Researcher: The target is a KH domain-containing protein from Granulicella sp. dw_53: MNDIQIIVDWMDSLIQVLVDYPKDVFVKALPTSEGFTLSVIVNPVDTEKLIGREGSNAEALQQLLVEVGMVKNLKLSLDIEGQQAPQENAVR

The starting antibody Fv, numbered sequentially along each chain, is: VH: QVQLVQSGAEVKKPGSSVKVSCKASGGTISGYYISWVRQAPGQGLEWMGGIIPDLGWINYAQKFQGRVTITADESTSTAYMELSSLRSEDTAVYYCARANWRTVRDSAMDVWGQGTMVTVSS VL: QSVLTQPPSVSGAPGQRVTISCTGGNSNTGKRILVHWYQQLPGAAPKLLIYGNDKRPSGVPDRFSGSQSGTSASLAITGLQADDEADYYCQSTDNVNFRGFFGGGTQLTVL

Predicted structure:
């Protein structure tokens, strides 16, 4: 329990360093069957920068999060919410 | 169109329990977060707890911890909330509501039940 | 156990614009607020009005809009109509446990 809150706070701080509008960063842990997805919202102007060319920055953040999760025995993944997602949300 | 249909109004004595049902019609509770929210007469909305049936993931508001039990039966698309050791202060309309939970922006309660009046009096 | 602060009441004349604020009172882990808004007509269940600060579900007129700045969110209603007379609630959830936090509600009166 404390570990997931610490990891959420750490990711929040890390992303704040990476973006132009750190006050607009929001990170939330969404439960999954095996662990959590950390879902991230940033200012729209920061979304492409955070994702990077060909998704390279997002992939790096994801790999780091996975490694942190392994140390804590948590299955973690990252999702950067860049757009309104009625289509993403309609599948349930 | 999905609807959440709740069980009927109940009159209860102090110290007893009530179990309210919330059935999805024209849809399912699978893949959703089902919340329970109550509203005492003339008061605001108060969140009590919720369940993600797919995961068996349950959380309660601290105020109700130990008195509330939330369950779900996916085969009948029905969620239940049971509140025990009833007091006069528990007189309220009890709502169930369905939310998407897989993204942050869409975690709103988009479908609400009609409400169940529970009156606790001697 | 988050505190969301709303004004207890607002009023406006038909055709006018009103706004309702929703402010996170205490510091928590998040720096910005992300809220959903609900309309509750007299005697009715709440109805989702705005989600994710500024998104409008199908069927909600575009004279309802939402915005966010820092720890505060706002619901705006333009072209005010008598049928808008209702209670309005903001709602947020915590970062980990999906615990719902409602504001105290705002009673809108159309004069």
């Amino acid at each position: 329990m404390n570990d997931i809150q610490i990891i959420v706070d750490w990711m929040d701080s890390l992303i704040q360093v990476l973006v132009d509008y750190p006050k607009d960063v929001f990170v939330k842990a969404l439960p999954t069957s095996e662990g959590f997805t950390l879902s991230v919202i940033v200012n729209p102007v920061d979304t492409e920068k955070l994702i990077g060319r060909e998704g390279s920055n997002a992939e790096a953040l994801q790999q780091l999060l996975v490694e942190v999760g392994m140390v804590k025995n948590l299955k973690l993944s990252l999702d950067i919410e860049g757009q309104q997602a009625p289509q993403e949300n309609a599948v349930r | 169109q999905v609807q959440l249909v709740q069980s009927g109004a109940e009159v209860k004595k102090p110290g007893s329990s009530v179990k309210v049902s919330c059935k999805a019609s024209g849809g399912t509770i699978s893949g959703y977060y089902i919340s329970w929210v109550r509203q005492a007469p003339g008061q605001g909305l108060e969140w009590m707890g919720g369940i993600i049936p797919d995961l068996g993931w349950i959380n309660y508001a601290q105020k109700f911890q130990g008195r509330v039990t939330i369950t779900a039966d996916e085969s009948t698309s029905t969620a239940y909330m049971e509140l025990s050791s009833l007091r006069s202060e528990d007189t309220a309309v009890y709502y169930c509501a369905r939310a998407n939970w897989r993204t942050v922006r869409d975690s709103a309660m988009d479908v609400w039940g009609q409400g169940t009046m529970v009156t606790v009096s001697s | 156990q988050s505190v969301l602060t709303q004004p207890p009441s607002v009023s406006g004349a038909p055709g006018q614009r009103v706004t309702i604020s929703c402010t996170g009172g205490n510091s928590n882990t998040g720096k910005r607020i992300l809220v959903h808004w609900y309309q509750q007509l007299p005697g009715a269940a709440p109805k989702l009005l705005i989600y994710g600060n500024d998104k409008r579900p199908s069927g909600v007129p575009d004279r309802f809009s939402g915005s966010q700045s820092g720890t505060s969110a706002s619901l705006a209603i333009t072209g005010l109509q008598a049928d808008d007379e209702a209670d309005y609630y903001c709602q947020s959830t915590d970062n980990v446990n999906f615990r719902g936090f409602f504001g105290g509600g705002t009673q809108l009166t159309v004069l």

Modeller: All structures and binding outcomes here are computed rather than measured.

Researcher: Could you check whether VH Ser30Ile gives the target a stronger partner than the starting design?

Modeller: No, an equivalent one is predicted. Neither serine nor isoleucine keeps contact with the target from this CDR-H1 position.

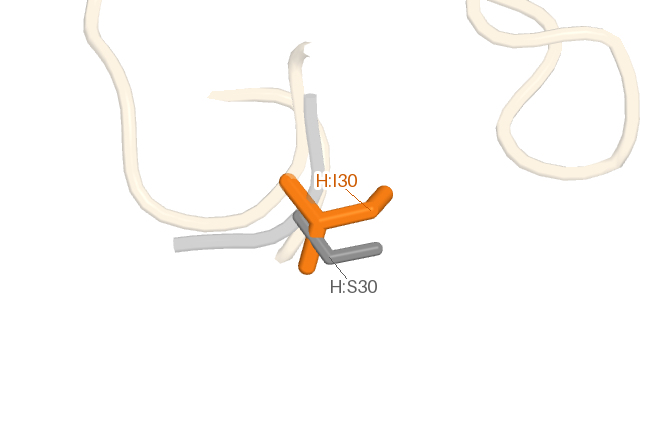
VH Ser30Ile is shown with the old side chain gray and the new orange; target residues, blue in other close-ups, are too distant to draw. The close-ups each come from a single predicted structure, whose polar contacts are dashed; the text counts only contacts that most of the models share.

Researcher: Say whether combining VH Ile52Tyr, Arg102Trp and Asp106Asn raises binding.

Modeller: It doesn't; it lowers predicted binding. The original residues only graze target Pro31, Leu30 and Pro86, respectively. The variant has no reliable pose, so its contacts can't explain the drop.

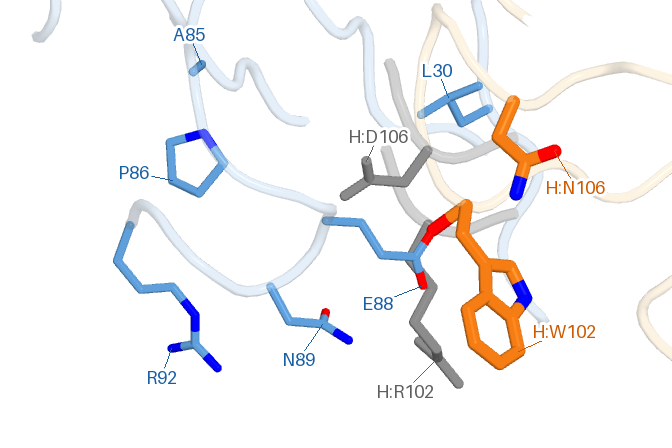
VH Arg102Trp and Asp106Asn are shown with target residues including Leu30, Pro86 and Asn89.

Researcher: Explain briefly how VL Leu34Val changes binding.

Modeller: It leaves modelled binding as is. In CDR-L1, valine rests against target Phe26 where leucine has no lasting contact, and VL Arg32 gains a hydrogen bond to the target Val42 backbone. Neither brings an advantage, so leucine stays.

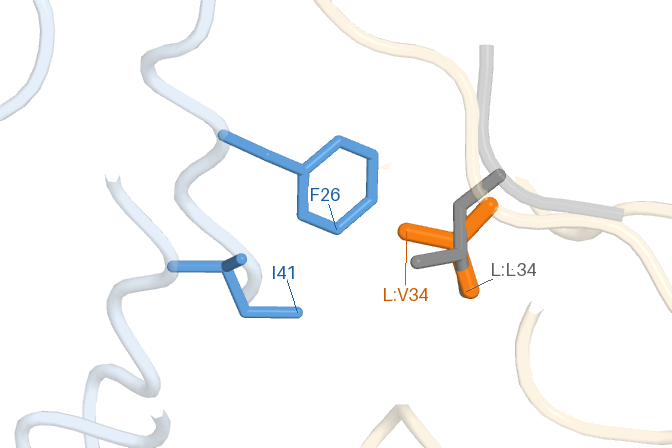
VL Leu34Val is shown with target Phe26 and Ile41.

Researcher: Does the VH Val104Pro variant bind more tightly?

Modeller: Yes, more tightly in the prediction, and it becomes the running best. In CDR-H3, valine lies against target Phe26, Lys28 and Ile41, and its backbone hydrogen-bonds to target Glu81. Proline loses that bond but keeps the packing and adds target Ser39. The pose shifts, and the VL Asp94 backbone loses its hydrogen bond to target Lys28. Proline's ring may compensate by fitting the strands better or stiffening the loop.

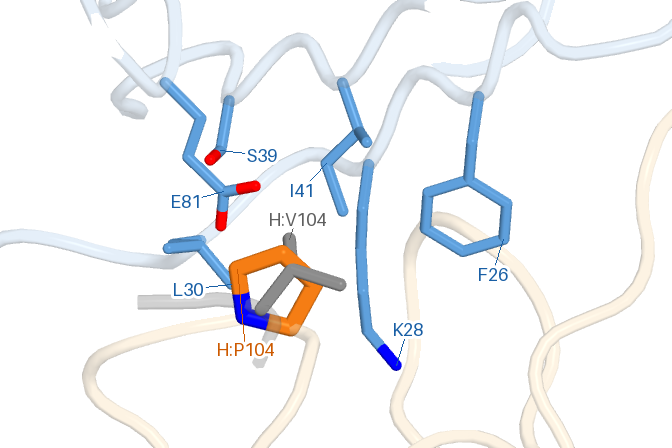
VH Val104Pro is shown with target Phe26, Lys28, Ser39, Ile41 and Glu81.

Researcher: Is VH Ser107Asn expected to enhance or reduce affinity?

Modeller: It is expected to do neither. Both neutral side chains merely brush target Lys28 from CDR-H3.

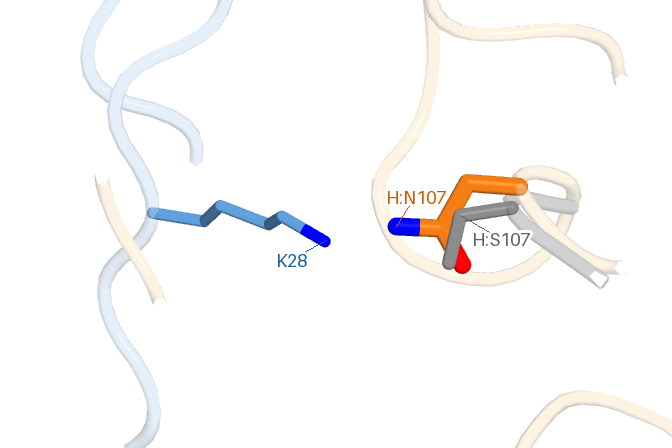
VH Ser107Asn is shown with target Lys28.

Researcher: Could you check whether VH Pro104Asp makes a stronger partner than the running best?

Modeller: No, a weaker one is predicted. Proline's packing against target Phe26, Lys28, Ser39 and Ile41 disappears, and the pose shifts. Aspartate sits near target Glu81, so repulsion between negative charges probably adds to the cost, even though VL Asn95 gains contact with target Lys28.

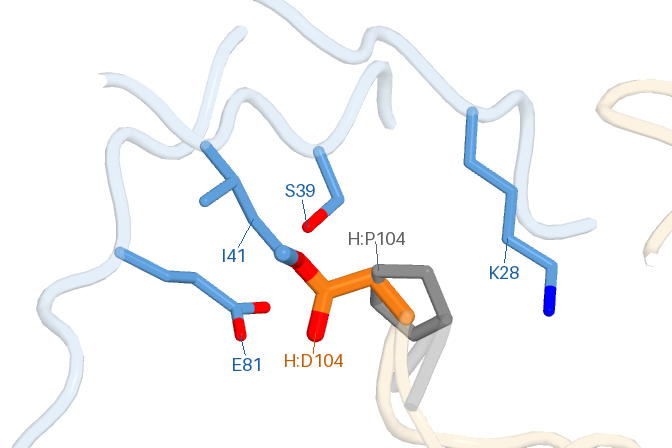
VH Pro104Asp is shown with target Lys28, Ser39, Ile41 and Glu81, the old binder overlaid on the new pose.

Researcher: Say whether VH Arg105His raises binding.

Modeller: It doesn't; computed binding is flat. This CDR-H3 arginine lies against target Ile41 and forms a salt bridge with target Glu81. Histidine makes just a hydrogen bond to that glutamate, while VL Arg32 gains contact with target Phe26, which may balance the exchange.

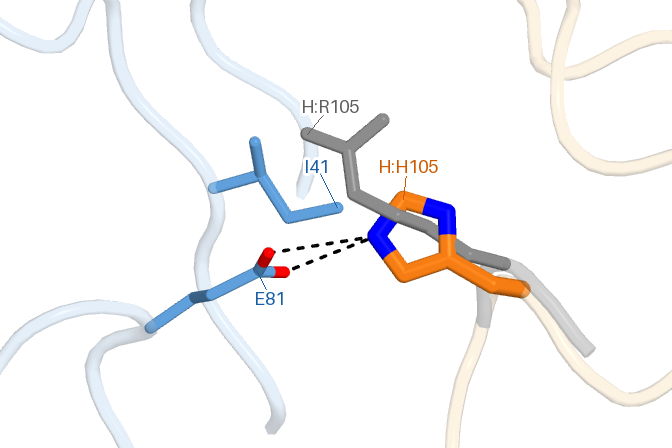
VH Arg105His is shown with target Ile41 and Glu81.

Researcher: How does VH Arg102Gln change binding?

Modeller: It leaves predicted binding unchanged. Either residue only skims target Leu30, suggesting that charge matters little at this CDR-H3 position.

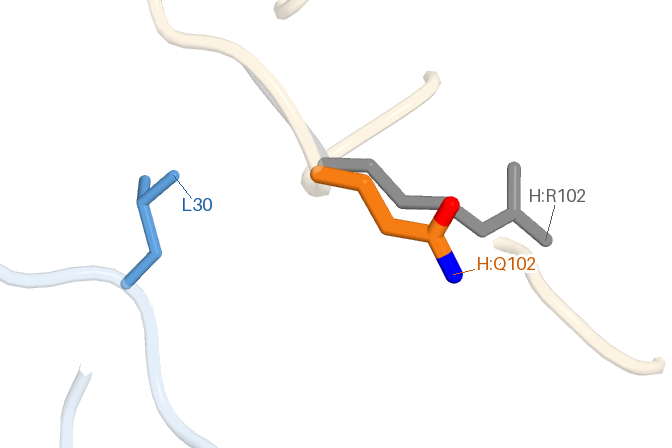
VH Arg102Gln is shown with target Leu30.

Researcher: Does VH Arg102Gln together with VL Gly30Leu and Asp94Val give tighter binding?

Modeller: No, the variant is predicted to bind less tightly. All three positions have only marginal contacts before and after. Elsewhere, CDR-L3 loses hydrogen bonds from VL Thr93 to target Lys28 and from VL Asn95 to the target Val27 backbone. These losses may outweigh the gains, which include a salt bridge between VL Arg32 and target Asp24. Since the VH edit is neutral alone, the VL edits are likelier causes.

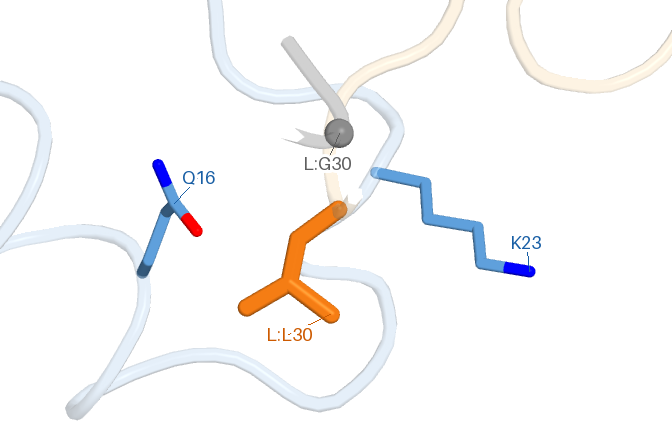
VL Gly30Leu is shown with target Gln16 and Lys23.

Researcher: Is VH Arg102Thr with VL Leu34Val and Asn95Met expected to enhance or reduce affinity?

Modeller: It is expected to reduce it greatly. In the running best, VH Arg102 hardly reaches target Leu30, VL Leu34 leans on target Phe26, and VL Asn95 hydrogen-bonds to the backbone of target Val27 and Ala29. Methionine cannot reproduce asparagine's side-chain hydrogen bonding, a plausible cause, but the edit isn't isolated and the variant can't be placed reliably.

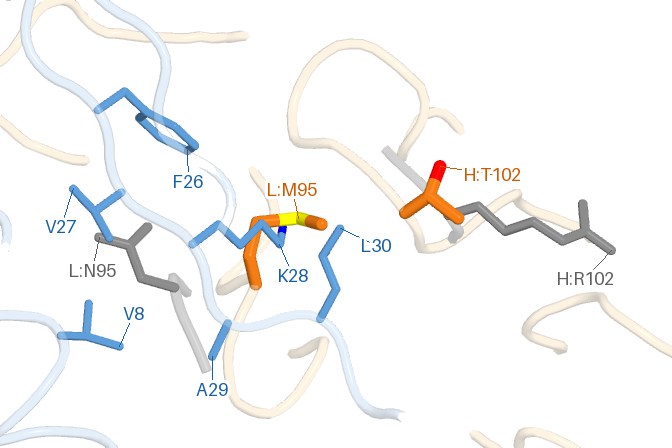
VL Asn95Met and VH Arg102Thr are overlaid on the earlier pose, with target Val8 and Phe26 through Leu30.

Researcher: Could you check whether VH Leu55Met and Trp101Arg with VL Lys31Ser make a stronger partner?

Modeller: No, a far weaker one is predicted. VH Leu55 covers target Pro31, Thr32 and Ser33, VH Trp101 meets that same proline, and VL Lys31 touches target Asp12. Disturbing both patches may be too much, though without a dependable pose the cause stays open.

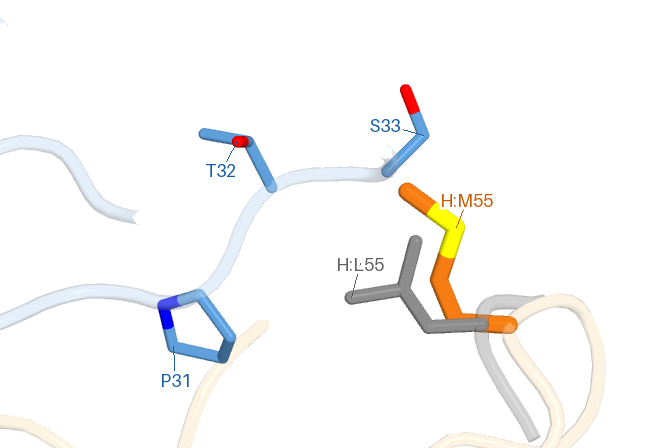
VH Leu55Met is overlaid on the earlier pose, with target Pro31, Thr32 and Ser33.

Researcher: Say whether VH Leu55Ala raises binding.

Modeller: It doesn't; it lowers modelled binding. From CDR-H2, alanine still reaches target Pro31 but loses Thr32 and Ser33. VH Ile52 now meets the proline too, apparently without making up for leucine's broader nonpolar surface.

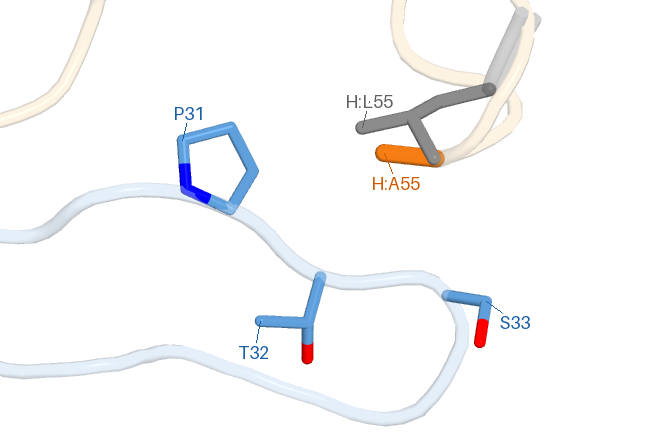
VH Leu55Ala is shown with target Pro31, Thr32 and Ser33.

Researcher: Explain briefly how VH Leu55Asp changes binding.

Modeller: It severely erodes predicted binding, and no trustworthy pose emerges. Burying a charge where leucine covers target Pro31 through Ser33 would mean stripping away its water, which may be why aspartate fares worse than alanine.

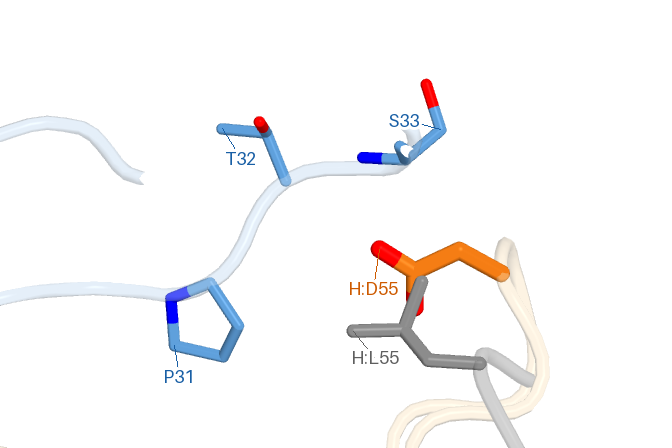
VH Leu55Asp is shown with target Pro31, Thr32 and Ser33.

Researcher: Does the variant with VH Trp101Tyr, Asp106Glu and Ser107Asp bind more tightly than the running best?

Modeller: Yes, more tightly in the prediction, and all three edits carry forward. VH Tyr101 keeps an aromatic ring against target Pro31, and VH position 106 has no lasting contact either way. VH Asp107 forms a salt bridge with target Lys28, which serine only brushes. That charge pairing is the likeliest explanation, especially as asparagine there brings no gain, but no variant isolates it.

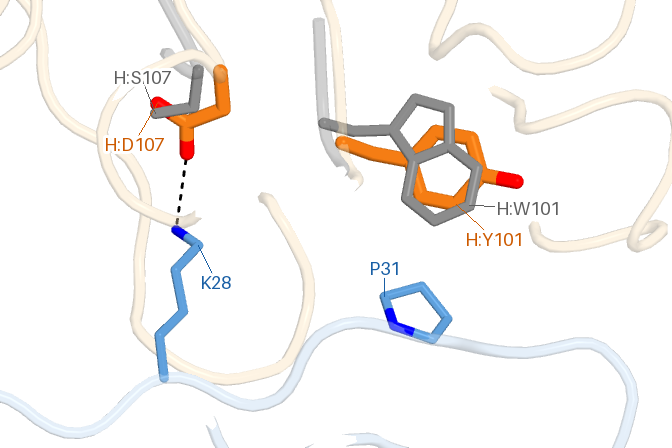
VH Trp101Tyr and Ser107Asp are shown with target Lys28 and Pro31.

Researcher: Is VL Phe98Gln expected to enhance or reduce affinity?

Modeller: It is expected to enhance it, and this becomes the running best. In CDR-L3, phenylalanine lies against target Lys28, Leu30 and Pro31. Glutamine keeps the proline contact and hydrogen-bonds to the target Ala29 backbone. Meanwhile, packing against target Lys28 passes from VH Pro104 to VL Asn95. An amide probably suits this spot because it can satisfy a polar backbone group that a phenyl ring cannot.

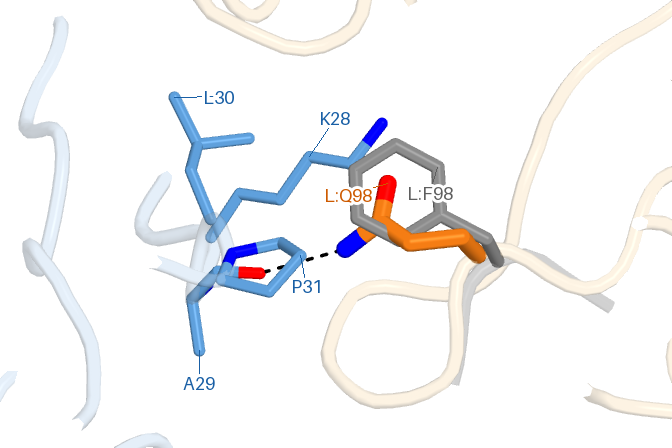
VL Phe98Gln is shown with target Lys28, Ala29, Leu30 and Pro31.

Researcher: Could you check whether VH Ile52His and Arg105Tyr with VL Asp94Asn make a stronger partner?

Modeller: No, a far weaker one is predicted. VH Tyr105 keeps arginine's packing but trades the salt bridge with target Glu81 for a hydrogen bond. The other edited positions have little contact either way. The pose shifts, separating VH Tyr101 from target Pro31 and VL Asn95 from target Lys28, and breaking the bond from VL Gln98 to target Ala29. Since histidine is tolerated at VH position 105, the lost salt bridge alone is an unlikely explanation.

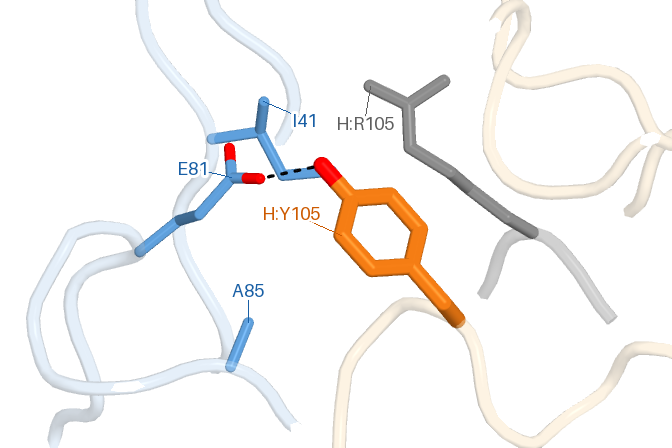
VH Arg105Tyr is shown with target Ile41, Glu81 and Ala85.

Researcher: Which design is best overall?

Modeller: The one carrying VH Trp101Tyr, Val104Pro, Asp106Glu and Ser107Asp with VL Phe98Gln. It has a confidently modelled interface and is predicted to bind far better than the start: VH: QVQLVQSGAEVKKPGSSVKVSCKASGGTISGYYISWVRQAPGQGLEWMGGIIPDLGWINYAQKFQGRVTITADESTSTAYMELSSLRSEDTAVYYCARANYRTPREDAMDVWGQGTMVTVSS VL: QSVLTQPPSVSGAPGQRVTISCTGGNSNTGKRILVHWYQQLPGAAPKLLIYGNDKRPSGVPDRFSGSQSGTSASLAITGLQADDEADYYCQSTDNVNQRGFFGGGTQLTVL

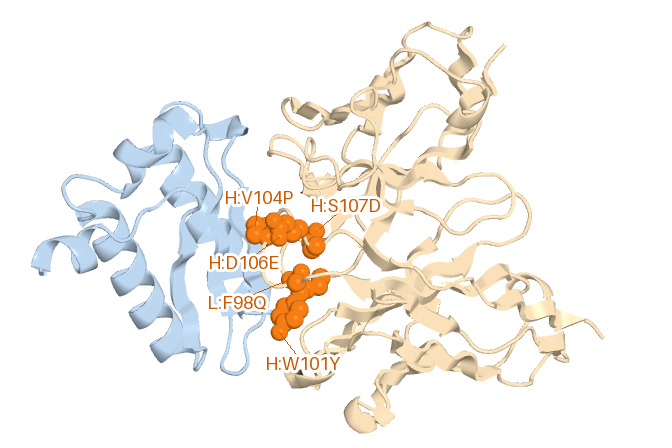
The final complex is shown with the target pale blue, the binder pale orange and the changed side chains as orange spheres.

Researcher: What does this target want from a binder?

Modeller: The predictions favor polar partners along the target strand from Val27 to Ala29: amides at VL Asn95 and Gln98 for its backbone, with VL Thr93 and an acidic VH Asp107 for its Lys28. On either side they favor nonpolar packing. VH Leu55 and the aromatic VH Trp57 and Tyr101 surround target Pro31, while VH Pro104 meets target Ser39 and Ile41.

Further out, VL Arg32 and Leu34 cover target Phe26, and VL Val96 meets the target helix at Ile4, Gln5 and Val8. VL Lys31 pairs with target Asp9 and Asp12, and VH Arg105 with target Glu81, though histidine also serves there.

The predictions argue against aspartate at VH positions 55 and 104, against shrinking VH Leu55 and, less certainly, against combinations that disturb the hydrogen bonds between CDR-L3 and the target strand.